Biochemist: The target is AP3-complex subunit beta-A-like from Pentapetalae, possibly just one domain: MAGIRLHVIAPLVLVAAGKCARDPSVYVRKCADSVLPKLHDLRLEENTVGIEEIIGILLNDSSPCVVGAAAAAFSSVCPNNLSLVGRNYKRLREVLPDVEEWGKIVLIGILLRYVVARHGLVKESIMFSLHGTWNHRSEKDCSDTNSALDDNGNNRSL

The starting design is a 66-residue minibinder: SREQYRRAQVLAREARRLHRELVRLYRRMVAEGRLSPEDVRMVKEEIELTAERLESLLRYLERASQ

Backbone model:
């Protein structure tokens, strides 16, 4: 249809969304959350990294309203980008109680997927220790993960 | 190693806690009529998928601890 106009306009919309994501108004930042899935639906390769970067900013927002909308955008745009979740895990856990109930469902789902994925990586590390290196008493090479969940300190939790 | 098993146990407890919280909230919102039929389907699928994956990981962890 009008693919040429989309290629010209989409980069401008992406820049505008990035500015809105940093706006002092909660309303404007929440609008940025709403735009990103629509921009993603245009499937323009050059925008992918920029969209995910803005989602990362909005996931780290101070307002539970903005974070809830960012979780919905994350689920629509890049649900497999676990690094965005991991980098923000502690803060997302802390804001979770204040998110409105639909956003809370979405955010819990994201956090749960992240924790389950981390558990799977630890399981694979155990399997490699038992089969891959064949080392009965491997006391070395253990600096595998220092994620925010590597101990059970509640105060330190993600 | 023991450290890896301990980390796996911590992650398993966190995953179970999050899953229970999700199920509890889902049931409440369904009972209050606050979810569309499509939202109900989507969240139910998420609950079931994550439950299967968590059960698989926990069963493996139990077996590995023997």

How does it sit?

Structural biologist: Its two helices lie against a mostly helical face of the target. Binder L11, L18, L22 and L25, in helix 1, follow a hydrophobic strip that includes target I105, I108, L112 and V115. The connecting loop lies by target E101 and W102, and helix 2 runs from W102 toward M127. All structures and effects on binding here are computed, not measured, and reflect how a prediction rates the interface.

Biochemist: The first trial is R17Q/R53I/S56Q. In helix 1, R17 sits near the like-charged target R93. In helix 2, R53 rests against target V116 and S56 grazes K123. Is it true that predicted binding would be unaffected?

Structural biologist: No, it would drop, and the variant has no reliable placement. Any relief from repulsion at R93 is apparently outweighed, but no single mutation can be blamed. The starting design remains the baseline.

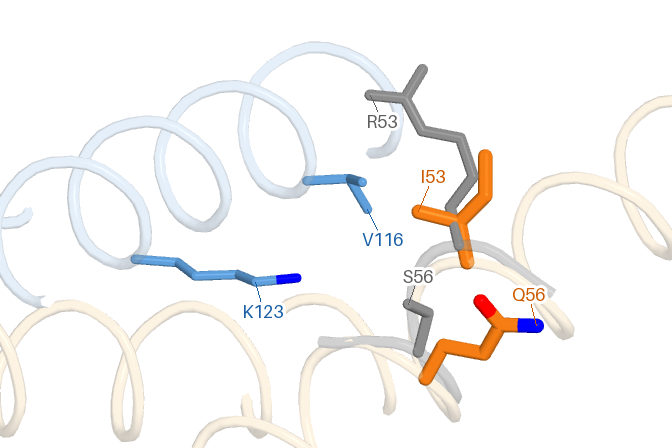
R53I and S56Q, overlaid on the baseline pose near target V116 and K123, with old side chains gray, new ones orange and target residues blue. In every panel, a dashed line is a polar contact in that particular model; the discussion ignores those that don't recur across predictions.

Biochemist: L18, midway along helix 1, nestles among target R93, I108, L111 and L112. Claim: L18F and the baseline have about equal predicted binding. True or false?

Structural biologist: False; the variant is predicted to bind worse, and its position is uncertain. Phenylalanine is still hydrophobic, so the rigid ring's shape is the likely problem.

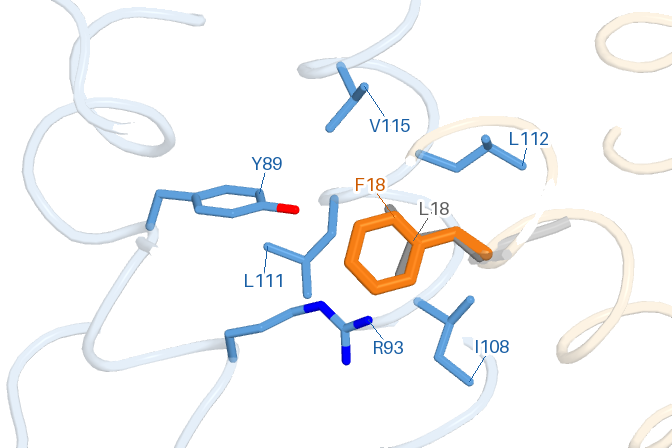
L18F, overlaid on the baseline pose among target R93, I108, L111 and L112.

Biochemist: L18R/E46D changes that same leucine, plus helix 2's E46, which forms a salt bridge with target R113. Should it go into affinity maturation?

Structural biologist: No; it is predicted to undermine binding, with no trustworthy pose. Arginine would bring a positive charge into a greasy site beside target R93, and the shorter aspartate might not reach R113. Either could be responsible.

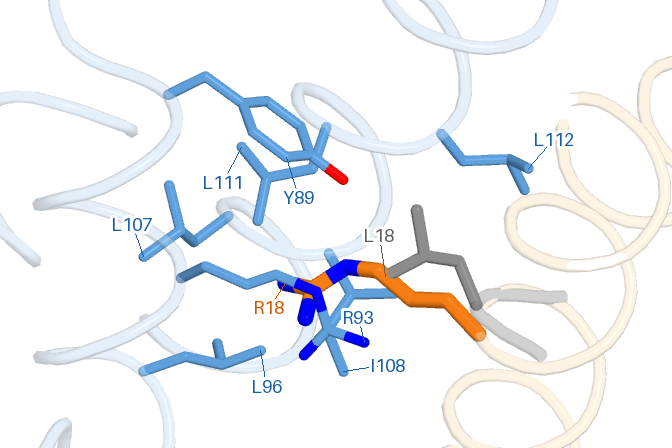
L18R, overlaid on the baseline pose near target R93, I108 and L111.

Biochemist: Y5W/L18I/Y60H alters L18 along with Y5, which brushes target I126, and Y60, which lies against target K123 and M127. Choose a label: beneficial, detrimental or neutral.

Structural biologist: Detrimental, by prediction, and the complex is again poorly defined. Isoleucine branches closer to the backbone than leucine and may fit the site badly, though the other mutations confound that reading.

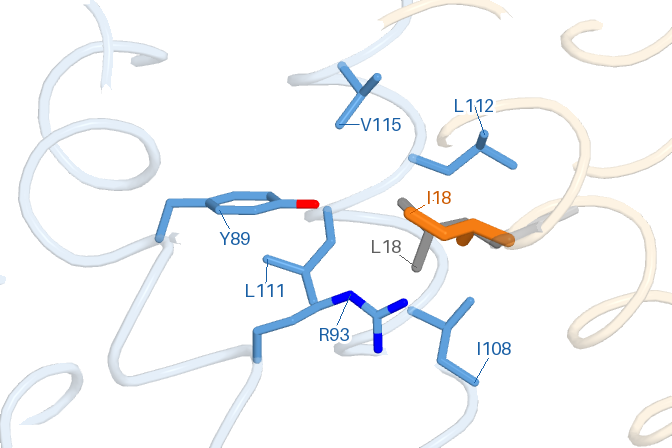
L18I, overlaid on the baseline pose beside target I108, L111 and L112.

Biochemist: In helix 1, A8 makes a backbone hydrogen bond with target H119. Would A8Y leave predicted binding unchanged?

Structural biologist: No, it would fall, and no dependable pose emerges. Where the backbone comes this close to the target, there is probably no room for tyrosine.

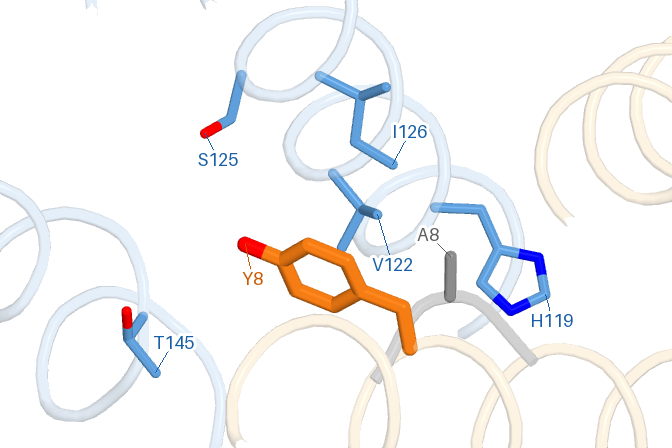
A8Y with target H119, V122, S125 and I126.

Biochemist: A15, also in helix 1, just reaches target L112 and V115. True or false: A15L should bind about as well as the baseline in the prediction.

Structural biologist: False; it is predicted to bind worse and cannot be placed with confidence. Light contact need not mean an empty cavity, and leucine may push the helix away.

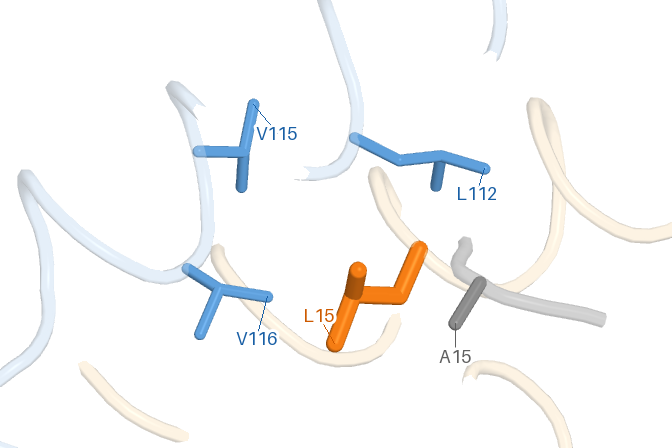
A15L facing target L112, V115 and V116.

Biochemist: Y60, late in helix 2, contacts target K123 and M127. Is Y60M worth taking forward?

Structural biologist: It is optional; predicted binding is about the same, so the baseline stands. Methionine keeps K123 and loses M127, suggesting that the aromatic ring is dispensable.

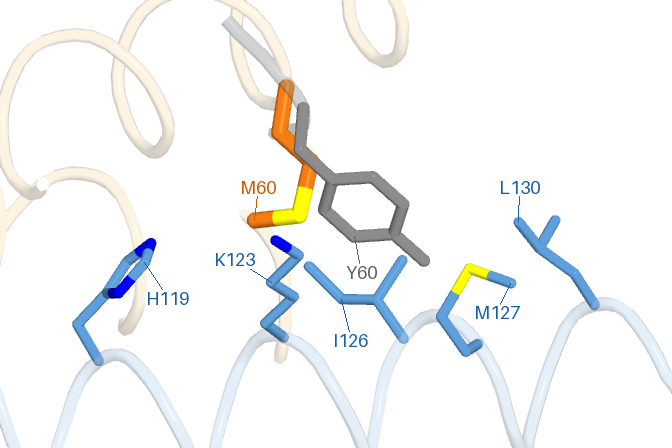
Y60M near target K123, I126 and M127.

Biochemist: D39, early in helix 2, leans on target W102. Which label fits D39Q?

Structural biologist: Beneficial, with a large predicted gain, and it becomes the baseline. Q39 still meets W102, and binder L35 now reaches target I105. Target E101 loses both its salt bridge with binder R28 and its unfavorable closeness to binder E32. A neutral amide plausibly suits the tryptophan, and the acidic E101 next to it, better than a carboxylate does.

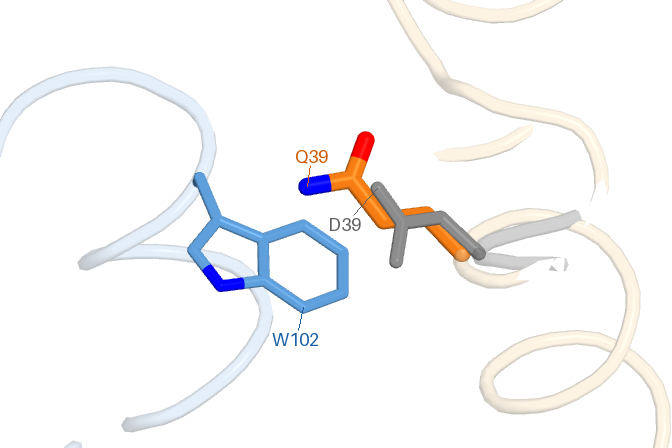
D39Q beside target W102, with the old binder overlaid on the new pose.

Biochemist: L49E/L58E replaces helix 2 leucines that have no consistent contact with the target. Is predicted binding unaffected?

Structural biologist: No, it rises, and this is the new baseline. Neither glutamate makes a steady contact in this structure, so the contacts do not explain the gain. A more polar surface or attraction to the target's basic residues might contribute.

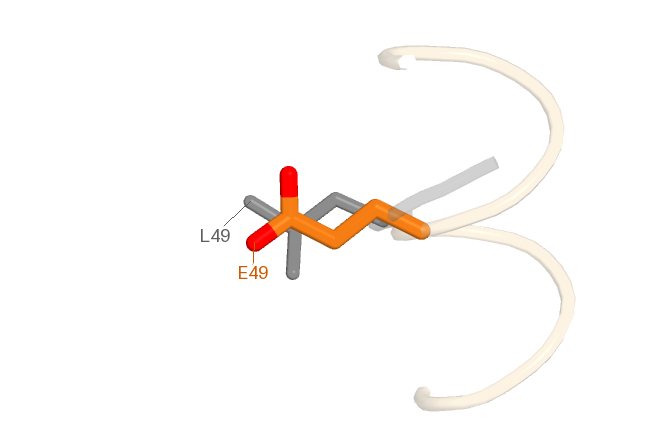
L49E, with no target residue close enough to show.

Biochemist: In helix 1, E21 now forms a salt bridge with target R93, while L22 sits against I105 and I108. Claim: E21Q/L22M matches the baseline in predicted binding.

Structural biologist: False; it is predicted to bind far worse and is dropped. Q21 lies against target I108 without the salt bridge, and M22 trades I105 for G109. Binder L18 also loses target R93, and L11 loses L149. The missing charge pair is a plausible cause, but it is not tested alone.

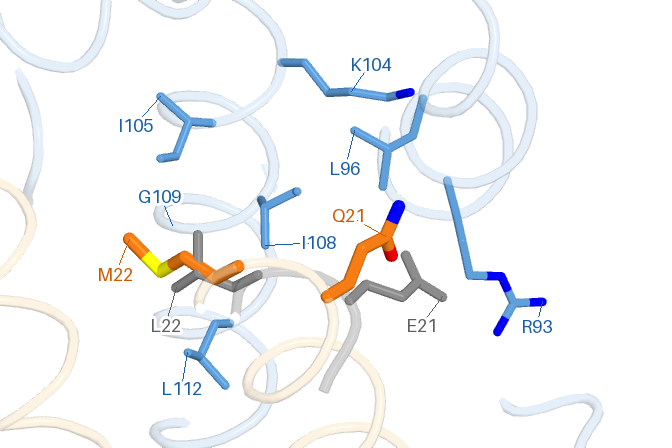
E21Q and L22M near target R93, I105, I108 and G109.

Biochemist: R63, near the binder's C-terminus, has no lasting target contact. Should R63E be included?

Structural biologist: Optional; predicted binding hardly moves, and the baseline stays. E63 makes no steady contact either, although binder L11 and E46 lose some packing. Extra negative charge evidently does not help everywhere.

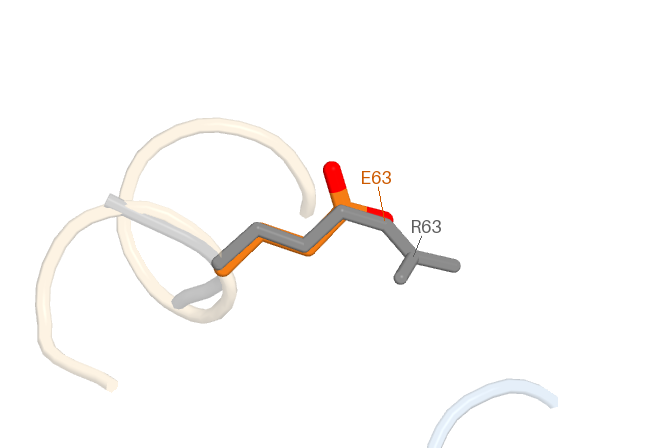
R63E, with the old binder overlaid on the new pose and no target residue close enough to show.

Biochemist: Next is L11M/L25I/S56Q. L11 contacts target V115, R118, H119 and L149, L25 meets K104 and I105, and S56 skims K123. Beneficial, detrimental or neutral?

Structural biologist: Strongly detrimental in the prediction, so it is set aside. The new residues keep most contacts, and M11 adds a backbone hydrogen bond to target H119. But the hydrogen bonds from binder Q4 to target S125 and from A8 to H119 vanish, as does E21's salt bridge with R93, while binder R28 regains E101. Conservative swaps may together unsettle helix 1.

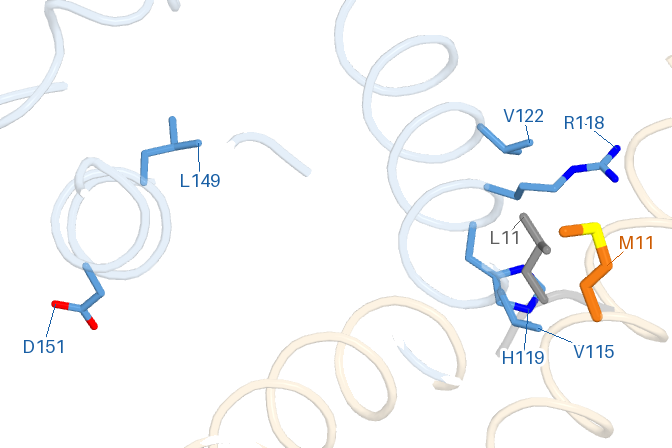
L11M among target V115, R118, H119 and L149.

Biochemist: Consider L18R/L35A/Q39D. L18 touches target R93, L111 and L112, the loop's L35 touches W102 and I105, and Q39 touches W102. Would predicted binding hold steady?

Structural biologist: No, it would drop sharply, leaving no credible pose, so the baseline holds. This puts charge in a hydrophobic site, trims a loop contact and reverses D39Q. All could plausibly contribute.

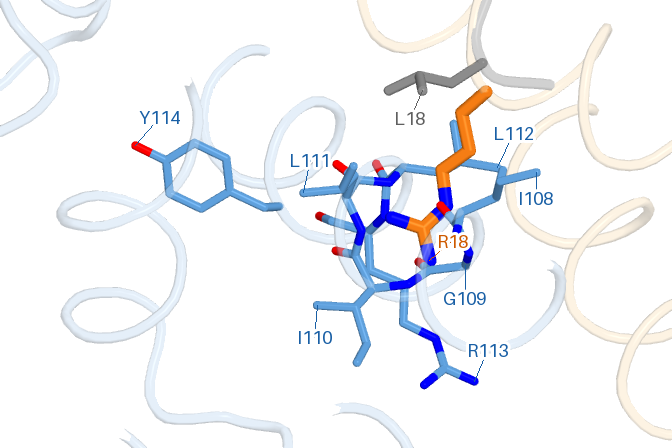
L18R, overlaid on the baseline pose near target I108, L111 and L112.

Biochemist: In helix 1, R7 is at the fringe of target L149 and D150, and H19 rests against L112. True or false: R7L/H19N and the baseline are predicted to bind about equally.

Structural biologist: True, and the baseline is kept. L7 picks up target V122, while N19 only brushes L112 and binder L11, A15 and E46 lose some packing. Gains and losses may cancel, or both positions may be tolerant.

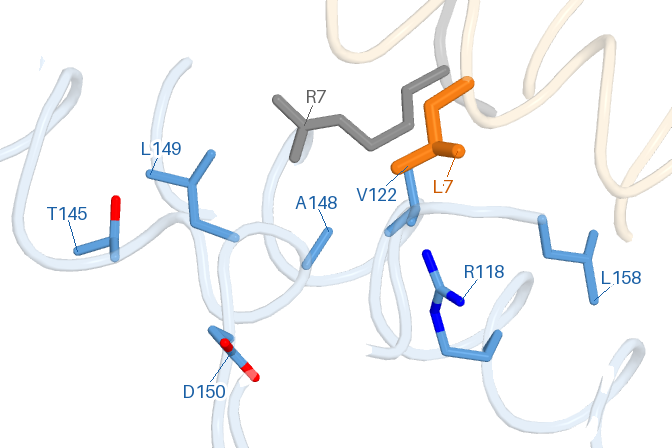
R7L near target R118, V122, L149 and D150.

Biochemist: In Y5W/I47L/L57Y, Y5 grazes target I126, helix 2's I47 has no stable target partner, and L57 lies against H119 and K123. Should it go forward?

Structural biologist: Yes; it is predicted to boost binding and becomes the baseline. W5 settles against target I126, Y57 extends to V116 and G120 while keeping its old partners, and L47 still has none. Smaller contacts shift both ways, with binder L54 gaining target H119 and V43 losing I105. The larger aromatics probably cover more surface, though neither is isolated. Y5W also appears in the unfavorable L18I combination, so its company may matter.

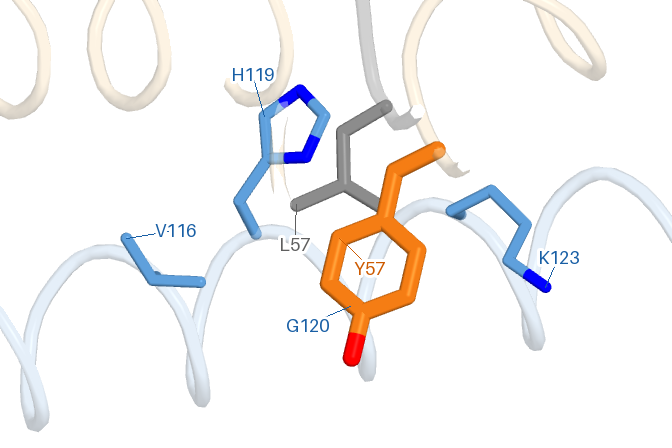
L57Y against target V116, H119, G120 and K123.

Biochemist: L22 still contacts target I105 and I108. What label does L22Y get?

Structural biologist: Neutral, as predicted, so it is not adopted. Tyrosine adds target G109 and L112, but binder H19 loses L112 and E46 loses packing against G109 and R113. Despite small gains elsewhere, the ring may mostly take over surface its neighbors already cover.

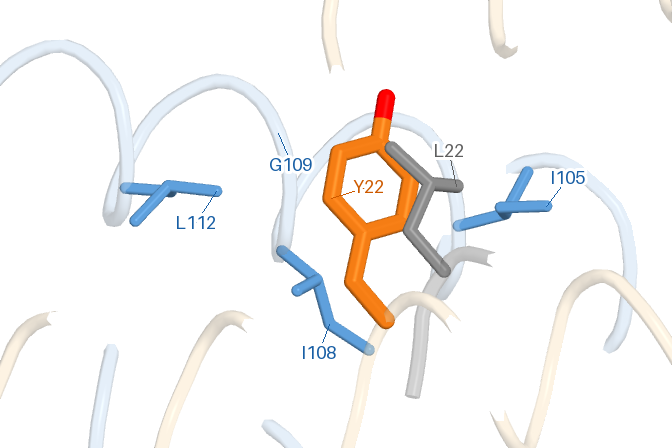
L22Y beside target I105, I108, G109 and L112.

Biochemist: In this baseline, helix 2's E58 touches target H119 and hydrogen-bonds to it. Is it true that E58R would leave predicted binding unaffected?

Structural biologist: Yes, essentially, and E58 stays. R58 has no steady partner, but binder A12 gains target H119, and T50 and L54 gain V116, with L54 leaving H119. The hydrogen bond seems replaceable.

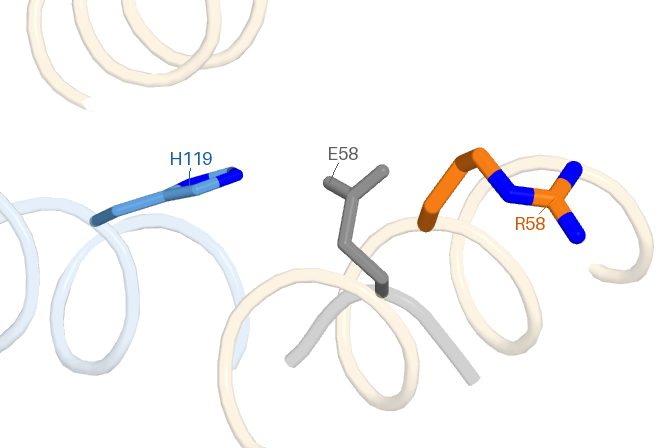
E58R near target H119.

Biochemist: W5Y/Q39D/L54I changes residues that contact target I126, W102 and H119, respectively. Claim: predicted binding matches the baseline.

Structural biologist: False; it is predicted to be far worse, and the pose shifts. Y5 and D39 lose steady contact, and I54 only skims target L112 and V116. Binder L35 loses target I105, and binder E32 is back near E101. That fits glutamine being preferable at position 39, though the other mutations may share the blame.

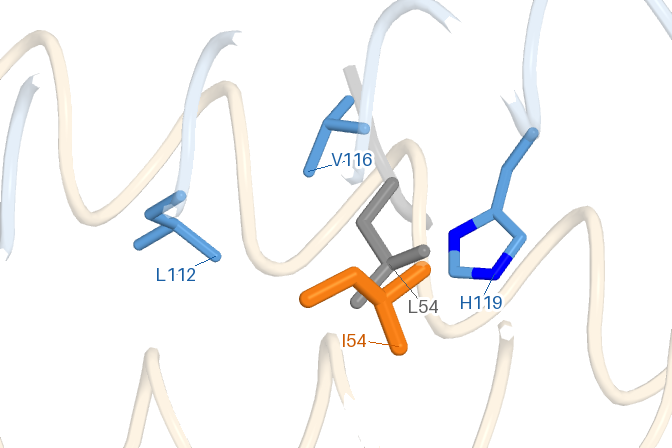
L54I near target L112, V116 and H119.

Biochemist: Which design is best overall?

Structural biologist: The one carrying Y5W/D39Q/I47L/L49E/L57Y/L58E. It is predicted to bind far better than the start, with a confidently modelled interface.

Its sequence: SREQWRRAQVLAREARRLHRELVRLYRRMVAEGRLSPEQVRMVKEELEETAERLESYERYLERASQ

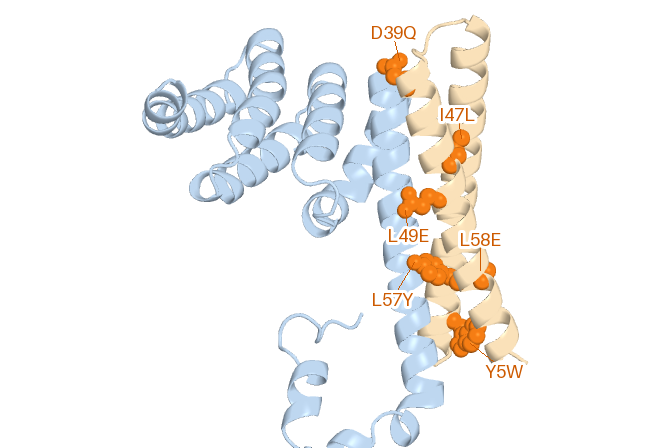
The final complex, with the target pale blue, the binder pale orange and side chains that differ from the start as orange spheres.

Biochemist: So what does this target want from a binder?

Structural biologist: The predictions favor hydrophobic side chains at binder positions 11, 18, 22 and 25, along the target's strip from I105 to V122. Leucine is preferred at 18, whereas 22 also accepts tyrosine. Positions 8 and 15 favor small alanines. Neutral glutamine at 39, against target W102, is the clearest single gain, with binder L35 alongside. Tryptophan at 5 and tyrosine at 57 are favored as part of a combination, as are glutamates at 49 and 58.

The best model also pairs binder E14 and E21 with target R93, E46 with R113, and R34 with E101, though none of these salt bridges is tested alone. Binder positions 58, 60 and 63 tolerate some change. The predictions argue against bulk at 8 or 15, a ring or charge at 18, and aspartate at 39.